An antibody that binds a small protein must displace water from a surface that mixes hydrocarbon, charged groups and backbone amides, and must repay that cost with a good fit. Here the target was a phage protein, or possibly one domain of it, and the binder was an antibody Fv. All structures and binding effects were predicted by computation, and none was measured.

Target sequence: MKIKIEKEMNLPELIQWAWDNPKLSGNKRFYSNDVERNCCVTFDVDSILCNVTGYVSINDKFTVQEEI

Starting Fv: VH: EVQLLESGGGLVQPGGSLRLSCAASGFTFSDYSMAWVRQAPGKGLEWVSLLRAKTGSTYYADSVKGRFTISRDNSKNTLFLQMNRLRVEDTAVYFCVRLARYSIGVADLWGRGTLVTVSS VL: DIQMTQSPSTLSASVGDRVTMTCRASQTIYGLLAWYQQKPGKAPKLLIYQASKLQSGIPSRFSGSGSGTEFTLTISSLQPDDVATYYCQQNFRPATFGLGTKVEIK

Modelled complex:
Amino acid sequence: MKIKIEKEMNLPELIQWAWDNPKLSGNKRFYSNDVERNCCVTFDVDSILCNVTGYVSINDKFTVQEEI
Amino acid sequence: EVQLLESGGGLVQPGGSLRLSCAASGFTFSDYSMAWVRQAPGKGLEWVSLLRAKTGSTYYADSVKGRFTISRDNSKNTLFLQMNRLRVEDTAVYFCVRLARYSIGVADLWGRGTLVTVSS
Amino acid sequence: DIQMTQSPSTLSASVGDRVTMTCRASQTIYGLLAWYQQKPGKAPKLLIYQASKLQSGIPSRFSGSGSGTEFTLTISSLQPDDVATYYCQQNFRPATFGLGTKVEIK
């Protein structure tokens, strides 16, 4: 059983992480930790194209899971 | 000292091939994504190719897809660009760049460049 | 792809002047913009990343601002050493550069 950890990231960090982890990020939806924002960040299957629906600022935070 | 040194440029006829090399020193080469950026004489900058450190995934500009191949040898701290089927419009200074780990796509270290001239 | 439009293409000013140049993206890039300085015959040098963050070793007279689609690079007091071409670069999708703003001394 692999250990999963959560990491909090802003938008630039999320995009960098997605580029480095295409299997974990491709076709996945990422929502801002601020529940008042109606927004979603997605990446194509190769994590080359980043798509944003709704309002996101560069300082919004997102939580991703990584395995150790 | 932290540096990138390109080599392998020169004069080549259209349809020919060249292989560019970029020797890295002063940092842990295998930790960094790398790229090639070119500049035609008197013109602006153009991204040519990127090679991601962790995944080995590559990106190529549409103008070079199928003709250029980026690669690296981490044991030799060297980045390569194999350029095939060269065209006159590929004439440029080619810069080796290191991509920053603190901000996506940002080139925080540049080599001096190597000139590639494609002329009949 | 995201097009980057820089203006003006050439900017002439006197030593000590405050100079401002702009970079506009064809769609929002959420502040994922870098500025580079290139002096004649030299490789580019990173000045600003993430629209407003000053790279280590860059003089404080350089500053960047903007978000979304419109960004500015400002030199608060132009120096002779600042004669160069300045390029913006978006980092939201596979990178693209603007065509540059050439800064000259009158």

Numbering ran sequentially along each chain. Binder residues are marked VH or VL, and unmarked residues belong to the target. Each mutant was compared with the parent, the best design up to that point. The starting Fv had no reliably modelled binding mode, so its residues had no assignable contacts.

The first mutant carried VL P94F in CDR-L3. It was predicted to engage the target less tightly than the parent. Its placement also remained uncertain, so contacts could not explain the decline.

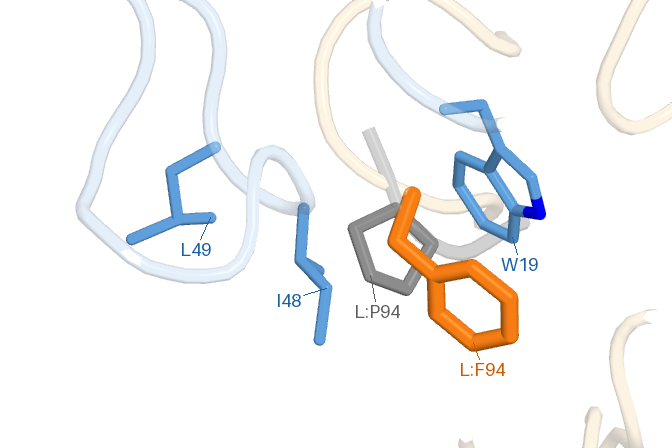
VL P94F is shown with Trp19, Ile48 and Leu49, with the old side chain gray, the new one orange and target residues blue. Only one of the repeated predictions is pictured each time, with dashes for its possible hydrogen bonds; a bond that most other predictions lack is treated as absent in the text.

VL Y30L and VL Q50W altered CDR-L1 and CDR-L2 together. Carrying them, the binder was expected to attach less firmly. Exchanging a phenol and an amide for more hydrophobic groups produced no defined complex.

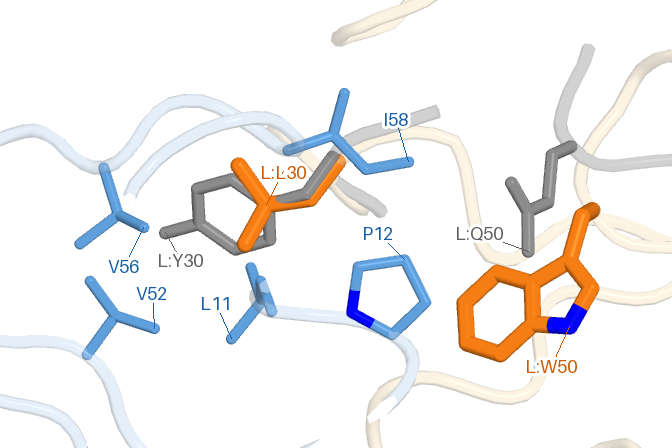
VL Y30L and Q50W are shown with Leu11, Pro12, Val52, Val56 and Ile58.

VH T55D put a carboxylate in CDR-H2, while VL F92Y added a hydroxyl in CDR-L3. The pair appeared to diminish predicted affinity. The binding mode was again unresolved, leaving the cause unknown.

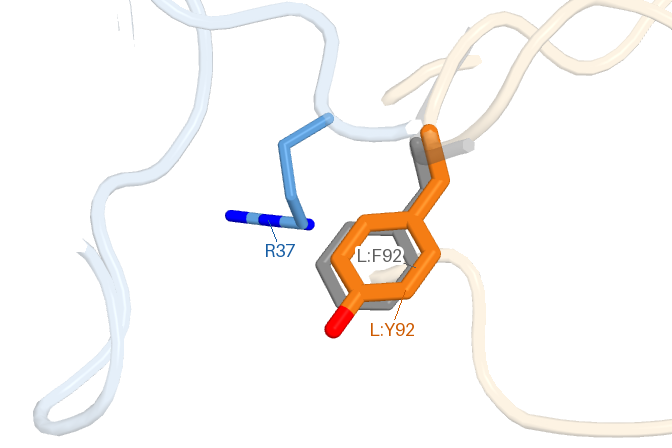
VL F92Y is shown with Arg37, with the parent laid onto the mutant's pose.

VH R52Y, VH S103A and VL L32A were combined next. This mutant was computed to engage the target less tightly than the parent. It offered no dependable contacts to interpret, and the starting Fv was retained.

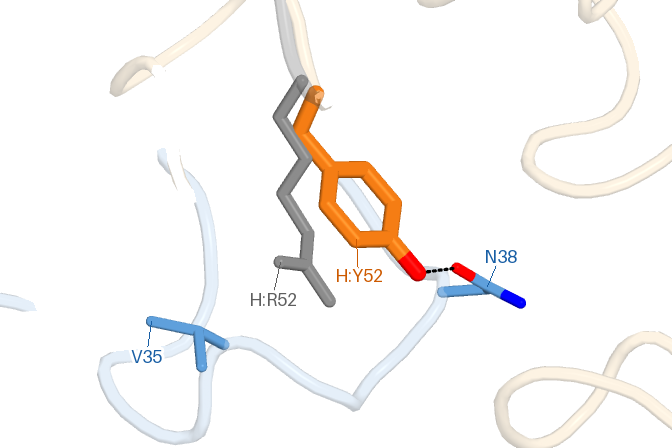
VH R52Y is shown with Val35 and Asn38, with the parent laid onto the mutant's pose.

VH S57T, VH I104P and VL G31W changed CDR-H2, CDR-H3 and CDR-L1, respectively. With these substitutions, the binder was predicted to attach far more firmly, and it became the parent. A defined complex emerged, with VH Thr57 against Asp46 and VH Pro104 against the helical residues Pro12, Ile15 and Gln16. VL Trp31 covered Leu11, Pro12, Ser57 and Ile58. Proline may have stiffened its loop while the indole supplied a broad nonpolar face, although their contributions were not separated.

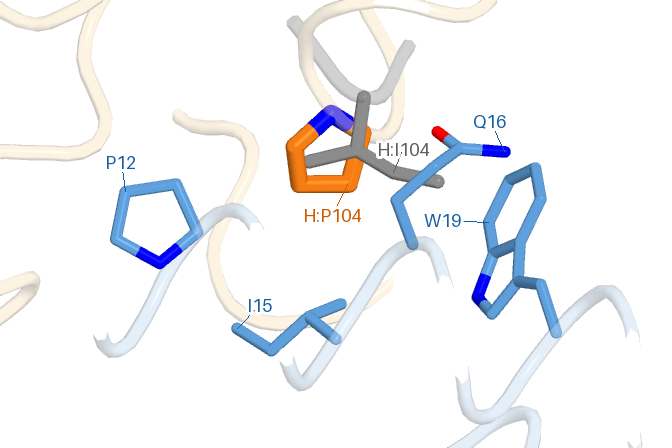
VH I104P is shown with Pro12, Ile15, Gln16 and Trp19.

VH K54Q, VH P104S and VL W31G replaced a lysine that grazed Asp20, the proline on the helix and the tryptophan over Leu11 and Ile58. Together they sharply diminished predicted affinity. The defined binding mode vanished, plausibly because both newly introduced rings were gone.

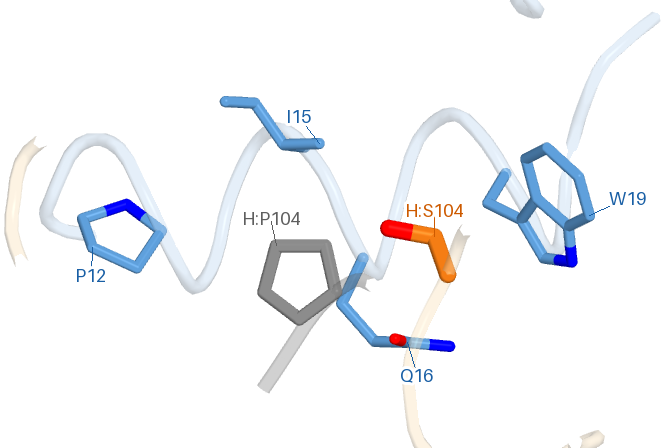
VH P104S is shown with Pro12, Ile15, Gln16 and Trp19.

VH T55L and VH R101H changed a threonine resting on Pro22 and an arginine that only brushed Gln16. The mutant was modelled to engage the target about as tightly as the parent, which was kept. Both replacements made the same contacts as before, suggesting that these positions tolerated some variation.

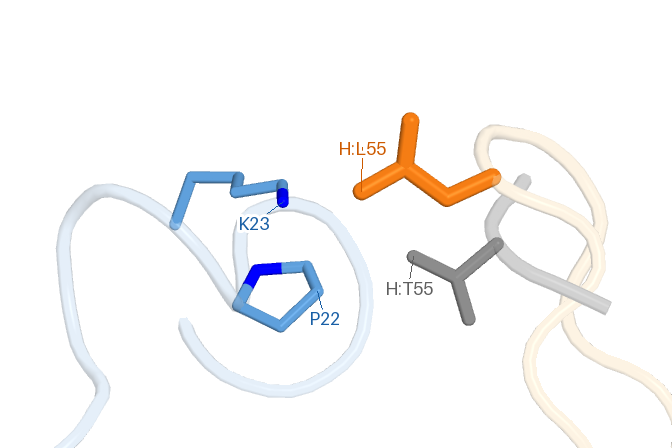
VH T55L is shown with Pro22 and Lys23.

VH L50M, VH P104Y and VL F92W replaced residues lying against Trp19, the Pro12 helix, and the strand residues Cys50 and Val52, respectively. The binder was expected to attach far less firmly. No reliable complex remained, perhaps because the larger rings did not fit where the originals had.

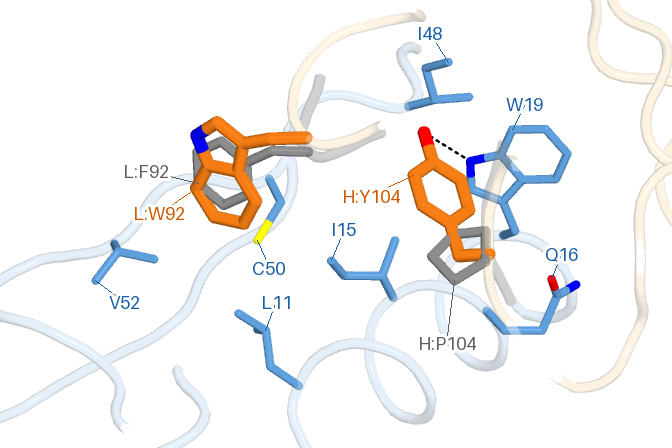
VH P104Y and VL F92W are shown with Leu11, Ile15, Gln16, Trp19, Ile48, Cys50 and Val52.

VH G105R added a side chain to a CDR-H3 glycine that made only glancing contact with Trp19. This single substitution greatly diminished predicted affinity, and the binder could no longer be placed with confidence. There was probably no room for a long, charged group, or the loop needed a conformation that glycine permits.

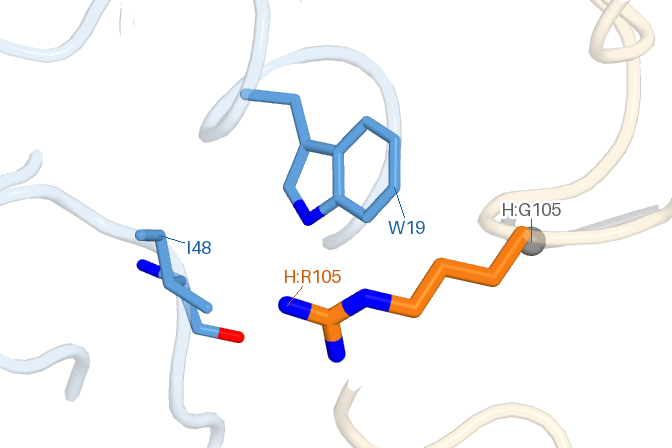
VH G105R is shown with Trp19 and Ile48, with the mutant laid onto the parent's pose.

VH R101S and VL Q50M replaced the arginine near Gln16 and a glutamine touching Pro12. The mutant was predicted to engage the target less tightly than the parent. Both local contacts persisted, and VH Thr55 reached Asp20. However, VH Leu99 left Trp19, and VH Arg52 lost its hydrogen bonds to the backbone of Trp19 and Asp46. The penalty may therefore have arisen from a shift elsewhere in the interface.

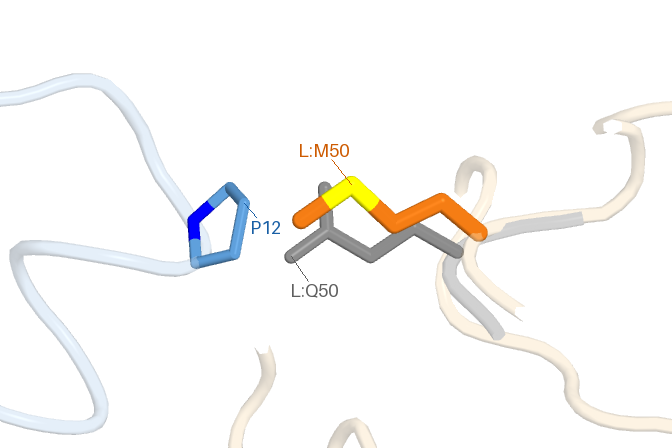
VL Q50M is shown with Pro12.

VH T57S, VL W31G and VL R93P replaced the threonine on Asp46, the broadly packed tryptophan and an arginine that skimmed Leu49, Cys50 and Asn51. Carrying them, the binder was expected to attach less firmly. VL Pro93 met Cys50, but VH Ser57 made no stable contact and VL Gly31 merely grazed Ile58. VH Arg52 also lost its bond to Trp19, and VL Tyr30 left Tyr55. Reduced packing was a likely cause, although a defined complex survived without the indole.

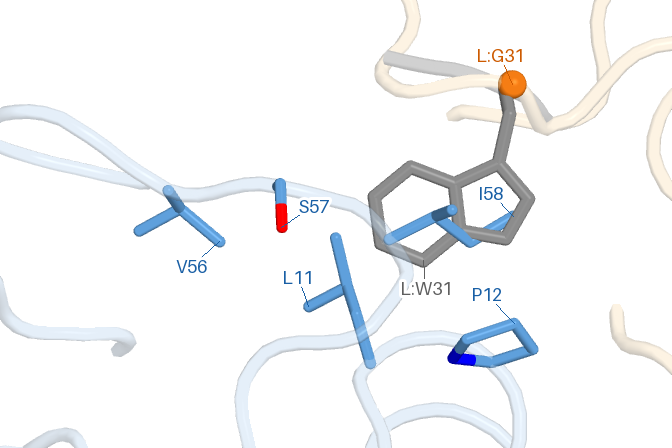
VL W31G is shown with Leu11, Pro12, Val56, Ser57 and Ile58.

VH R52L and VH R101H replaced two arginines. The first lay against Trp19 and hydrogen-bonded to the backbone of Trp19 and Asp46, while the second brushed Gln16. The pair enhanced predicted affinity and was carried forward. VH Leu52 kept the Trp19 packing without the hydrogen bonds, VH Thr57 now met Ile48, and VL Pro94 reached Trp19. VH His101 remained marginal and had appeared earlier in a neutral mutant, so leucine was the likelier, though unproven, contributor. It may have allowed closer nonpolar packing without the cost of desolvating a charge.

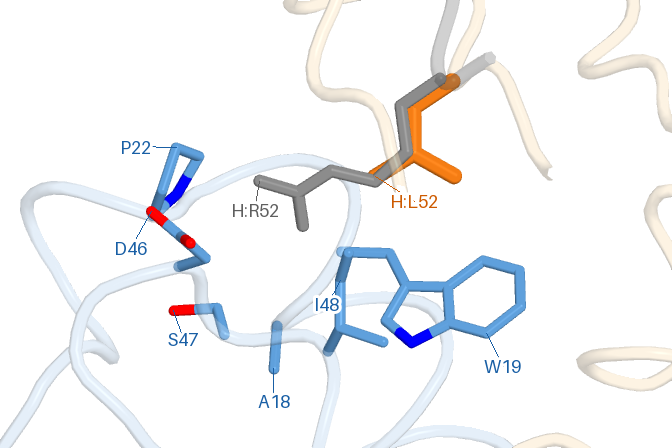
VH R52L is shown with Ala18, Trp19, Pro22, Asp46, Ser47 and Ile48.

VH T57K, VL W31G and VL F92V replaced the threonine on Ile48, the tryptophan over Leu11, Pro12, Ser57 and Ile58, and the phenylalanine on Cys50 and Val52. This mutant was computed to engage the target far less tightly than the parent. VH Lys57 touched Pro22 and formed a salt bridge with Asp46, and VL Gln50 reached Ile58. However, VL Gly31 only skimmed Ile58, VL Val92 missed Val52, VH Pro104 left Gln16 and VL Tyr30 left Tyr55. The ion pair apparently could not offset the loss of two aromatic faces.

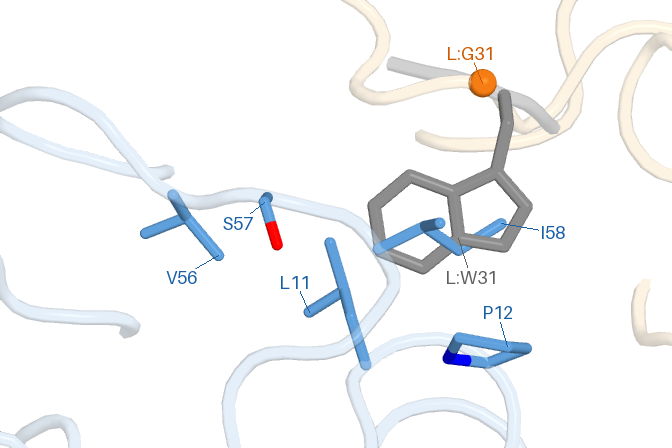
VL W31G is shown with Leu11, Pro12, Val56, Ser57 and Ile58.

VH A100G, VL Y30T and VL F92R changed an alanine at the edge of Gln16, a tyrosine spanning Leu11, Val52, Tyr55 and Val56, and the phenylalanine on the strand. The binder was predicted to attach far less firmly. It had no well-defined position, possibly because polar groups had replaced rings on a largely nonpolar patch.

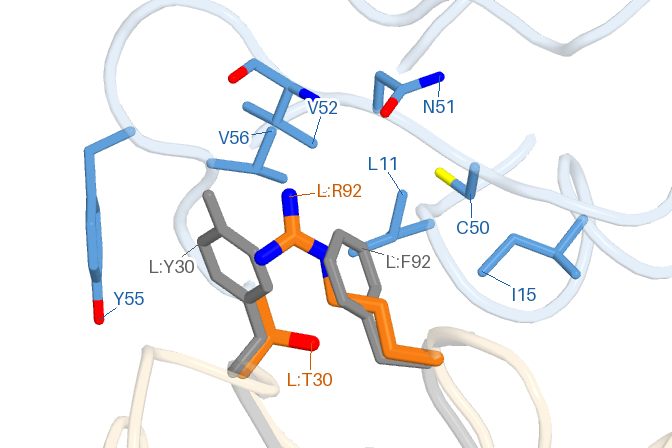
VL Y30T and F92R are shown with Leu11, Ile15, Cys50, Asn51, Val52, Tyr55 and Val56, with the mutant laid onto the parent's pose.

VL F92E changed only the phenylalanine on Cys50 and Val52. It sharply diminished predicted affinity, and no dependable complex was obtained. A carboxylate is costly to dehydrate and would find no countercharge in these two residues. This isolated substitution supported a need for nonpolar packing here.

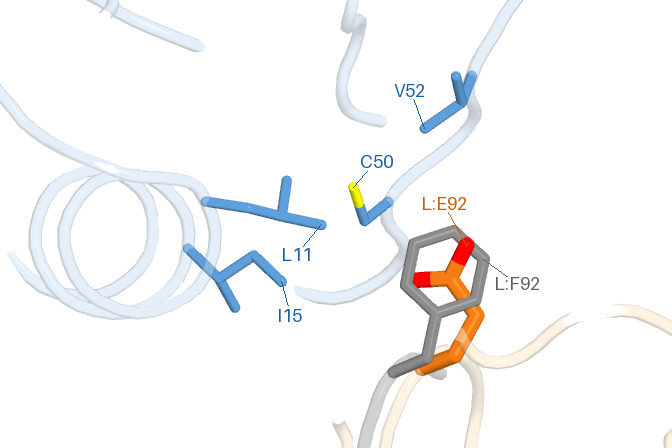
VL F92E is shown with Leu11, Ile15, Cys50 and Val52, with the mutant laid onto the parent's pose.

VH A100G, VL Y30K and VL W31S replaced the alanine near Gln16 and both CDR-L1 aromatics, which together covered Leu11, Pro12, Val52 and the loop from Tyr55 to Ile58. The mutant was expected to engage the target far less tightly than the parent. Its binding mode was undefined. Loss of the rings was a plausible cause, although the glycine could also have loosened CDR-H3.

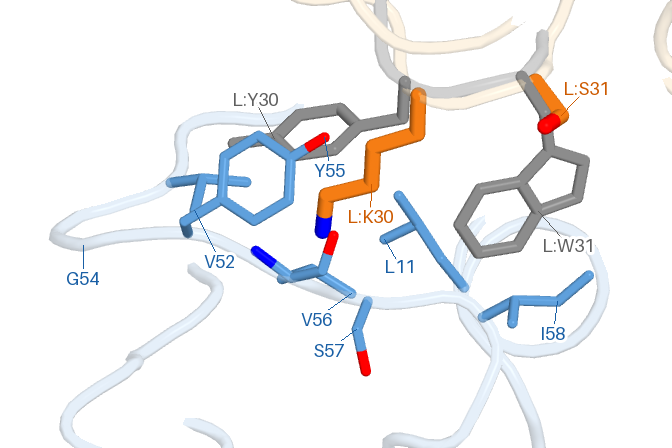
VL Y30K and W31S are shown with Leu11, Val52 and Gly54 through Ile58, with the mutant laid onto the parent's pose.

VH L52K and VL Y30M replaced the leucine on Trp19 and the tyrosine spanning Leu11, Val52, Tyr55 and Val56. With them, the binder was modelled to attach far less firmly. VH Lys52 lay against Trp19 and hydrogen-bonded to its backbone, but VH Thr57 left Ile48 and VL Pro94 left Trp19, reversing the gains seen with leucine. VL Met30 kept the tyrosine's contacts except Val56. Either the restored charge or the missing ring could have been responsible.

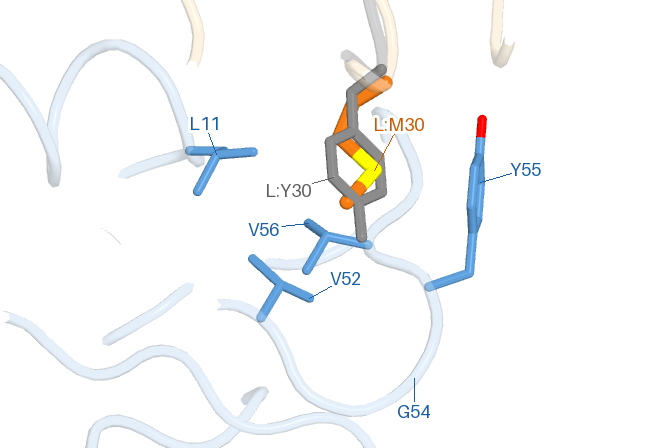
VL Y30M is shown with Leu11, Val52, Gly54, Tyr55 and Val56.

VL R93V replaced an arginine that, in this parent, rested on Leu49 and hydrogen-bonded to Asn51 and the Cys50 backbone. The substitution enhanced predicted affinity and was retained. VL Val93 gave up those bonds and packed against Ile48 and Leu49. VH Leu50 also reached Ile48, VL Trp31 reached Val56, and VL Tyr30 bonded to the Gly54 backbone. In exchange, VH Pro104 left Gln16, VL Tyr30 left Tyr55 and VL Leu32 left Leu11. A compact hydrocarbon probably suited this aliphatic loop better than a flexible cation did.

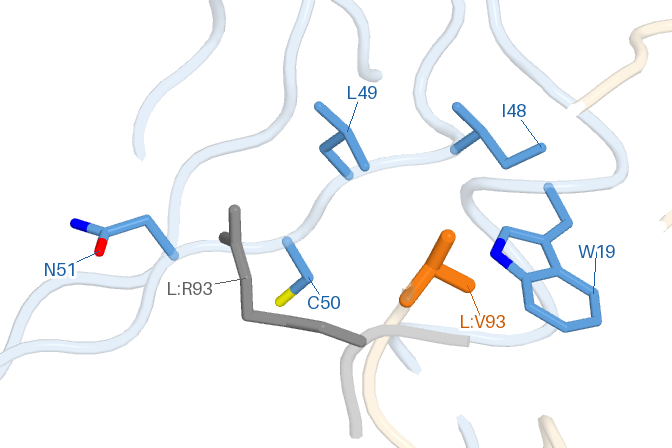
VL R93V is shown with Trp19, Ile48, Leu49, Cys50 and Asn51.

This mutant was the best design overall, with a confidently modelled interface and far stronger predicted binding than the starting Fv. It carried VH R52L, S57T, R101H and I104P, together with VL G31W and R93V.

Final Fv: VH: EVQLLESGGGLVQPGGSLRLSCAASGFTFSDYSMAWVRQAPGKGLEWVSLLLAKTGTTYYADSVKGRFTISRDNSKNTLFLQMNRLRVEDTAVYFCVRLAHYSPGVADLWGRGTLVTVSS VL: DIQMTQSPSTLSASVGDRVTMTCRASQTIYWLLAWYQQKPGKAPKLLIYQASKLQSGIPSRFSGSGSGTEFTLTISSLQPDDVATYYCQQNFVPATFGLGTKVEIK

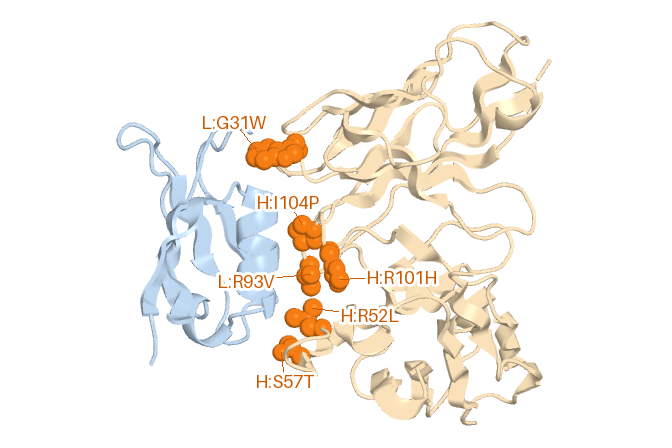
The final complex is shown with the target pale blue, the binder pale orange and side chains that differ from the start as orange spheres.

The predictions favored close nonpolar packing across the target's helical face and the neighboring strand and loops. Aromatic side chains suited VL: Tyr30 and Trp31 covered Leu11, Val56 and their neighbors, and Phe92 covered Cys50 and Val52. Aliphatic side chains suited Trp19 and Ile48, which were met by VH Leu50 and Leu52, with VH Leu99 on Trp19, VH Thr57 on Ile48 and VL Val93 on Ile48 and Leu49. CDR-H3 appeared to need a compact shape, with VH Pro104 on Pro12, Ile15 and Trp19, followed by VH Gly105. VH positions 55 and 101 seemed more permissive.

The predictions argued against arginine at VH 105, charge at VL 92 and loss of the VL aromatics, and tended to favor hydrocarbon over charge at VH 52 and VL 93. They also disfavored trading packing for a salt bridge or hydrogen bond. Only the effects at VH 105, VL 92 and VL 93 were supported by single substitutions within a defined complex, and the rest were inferred from combinations.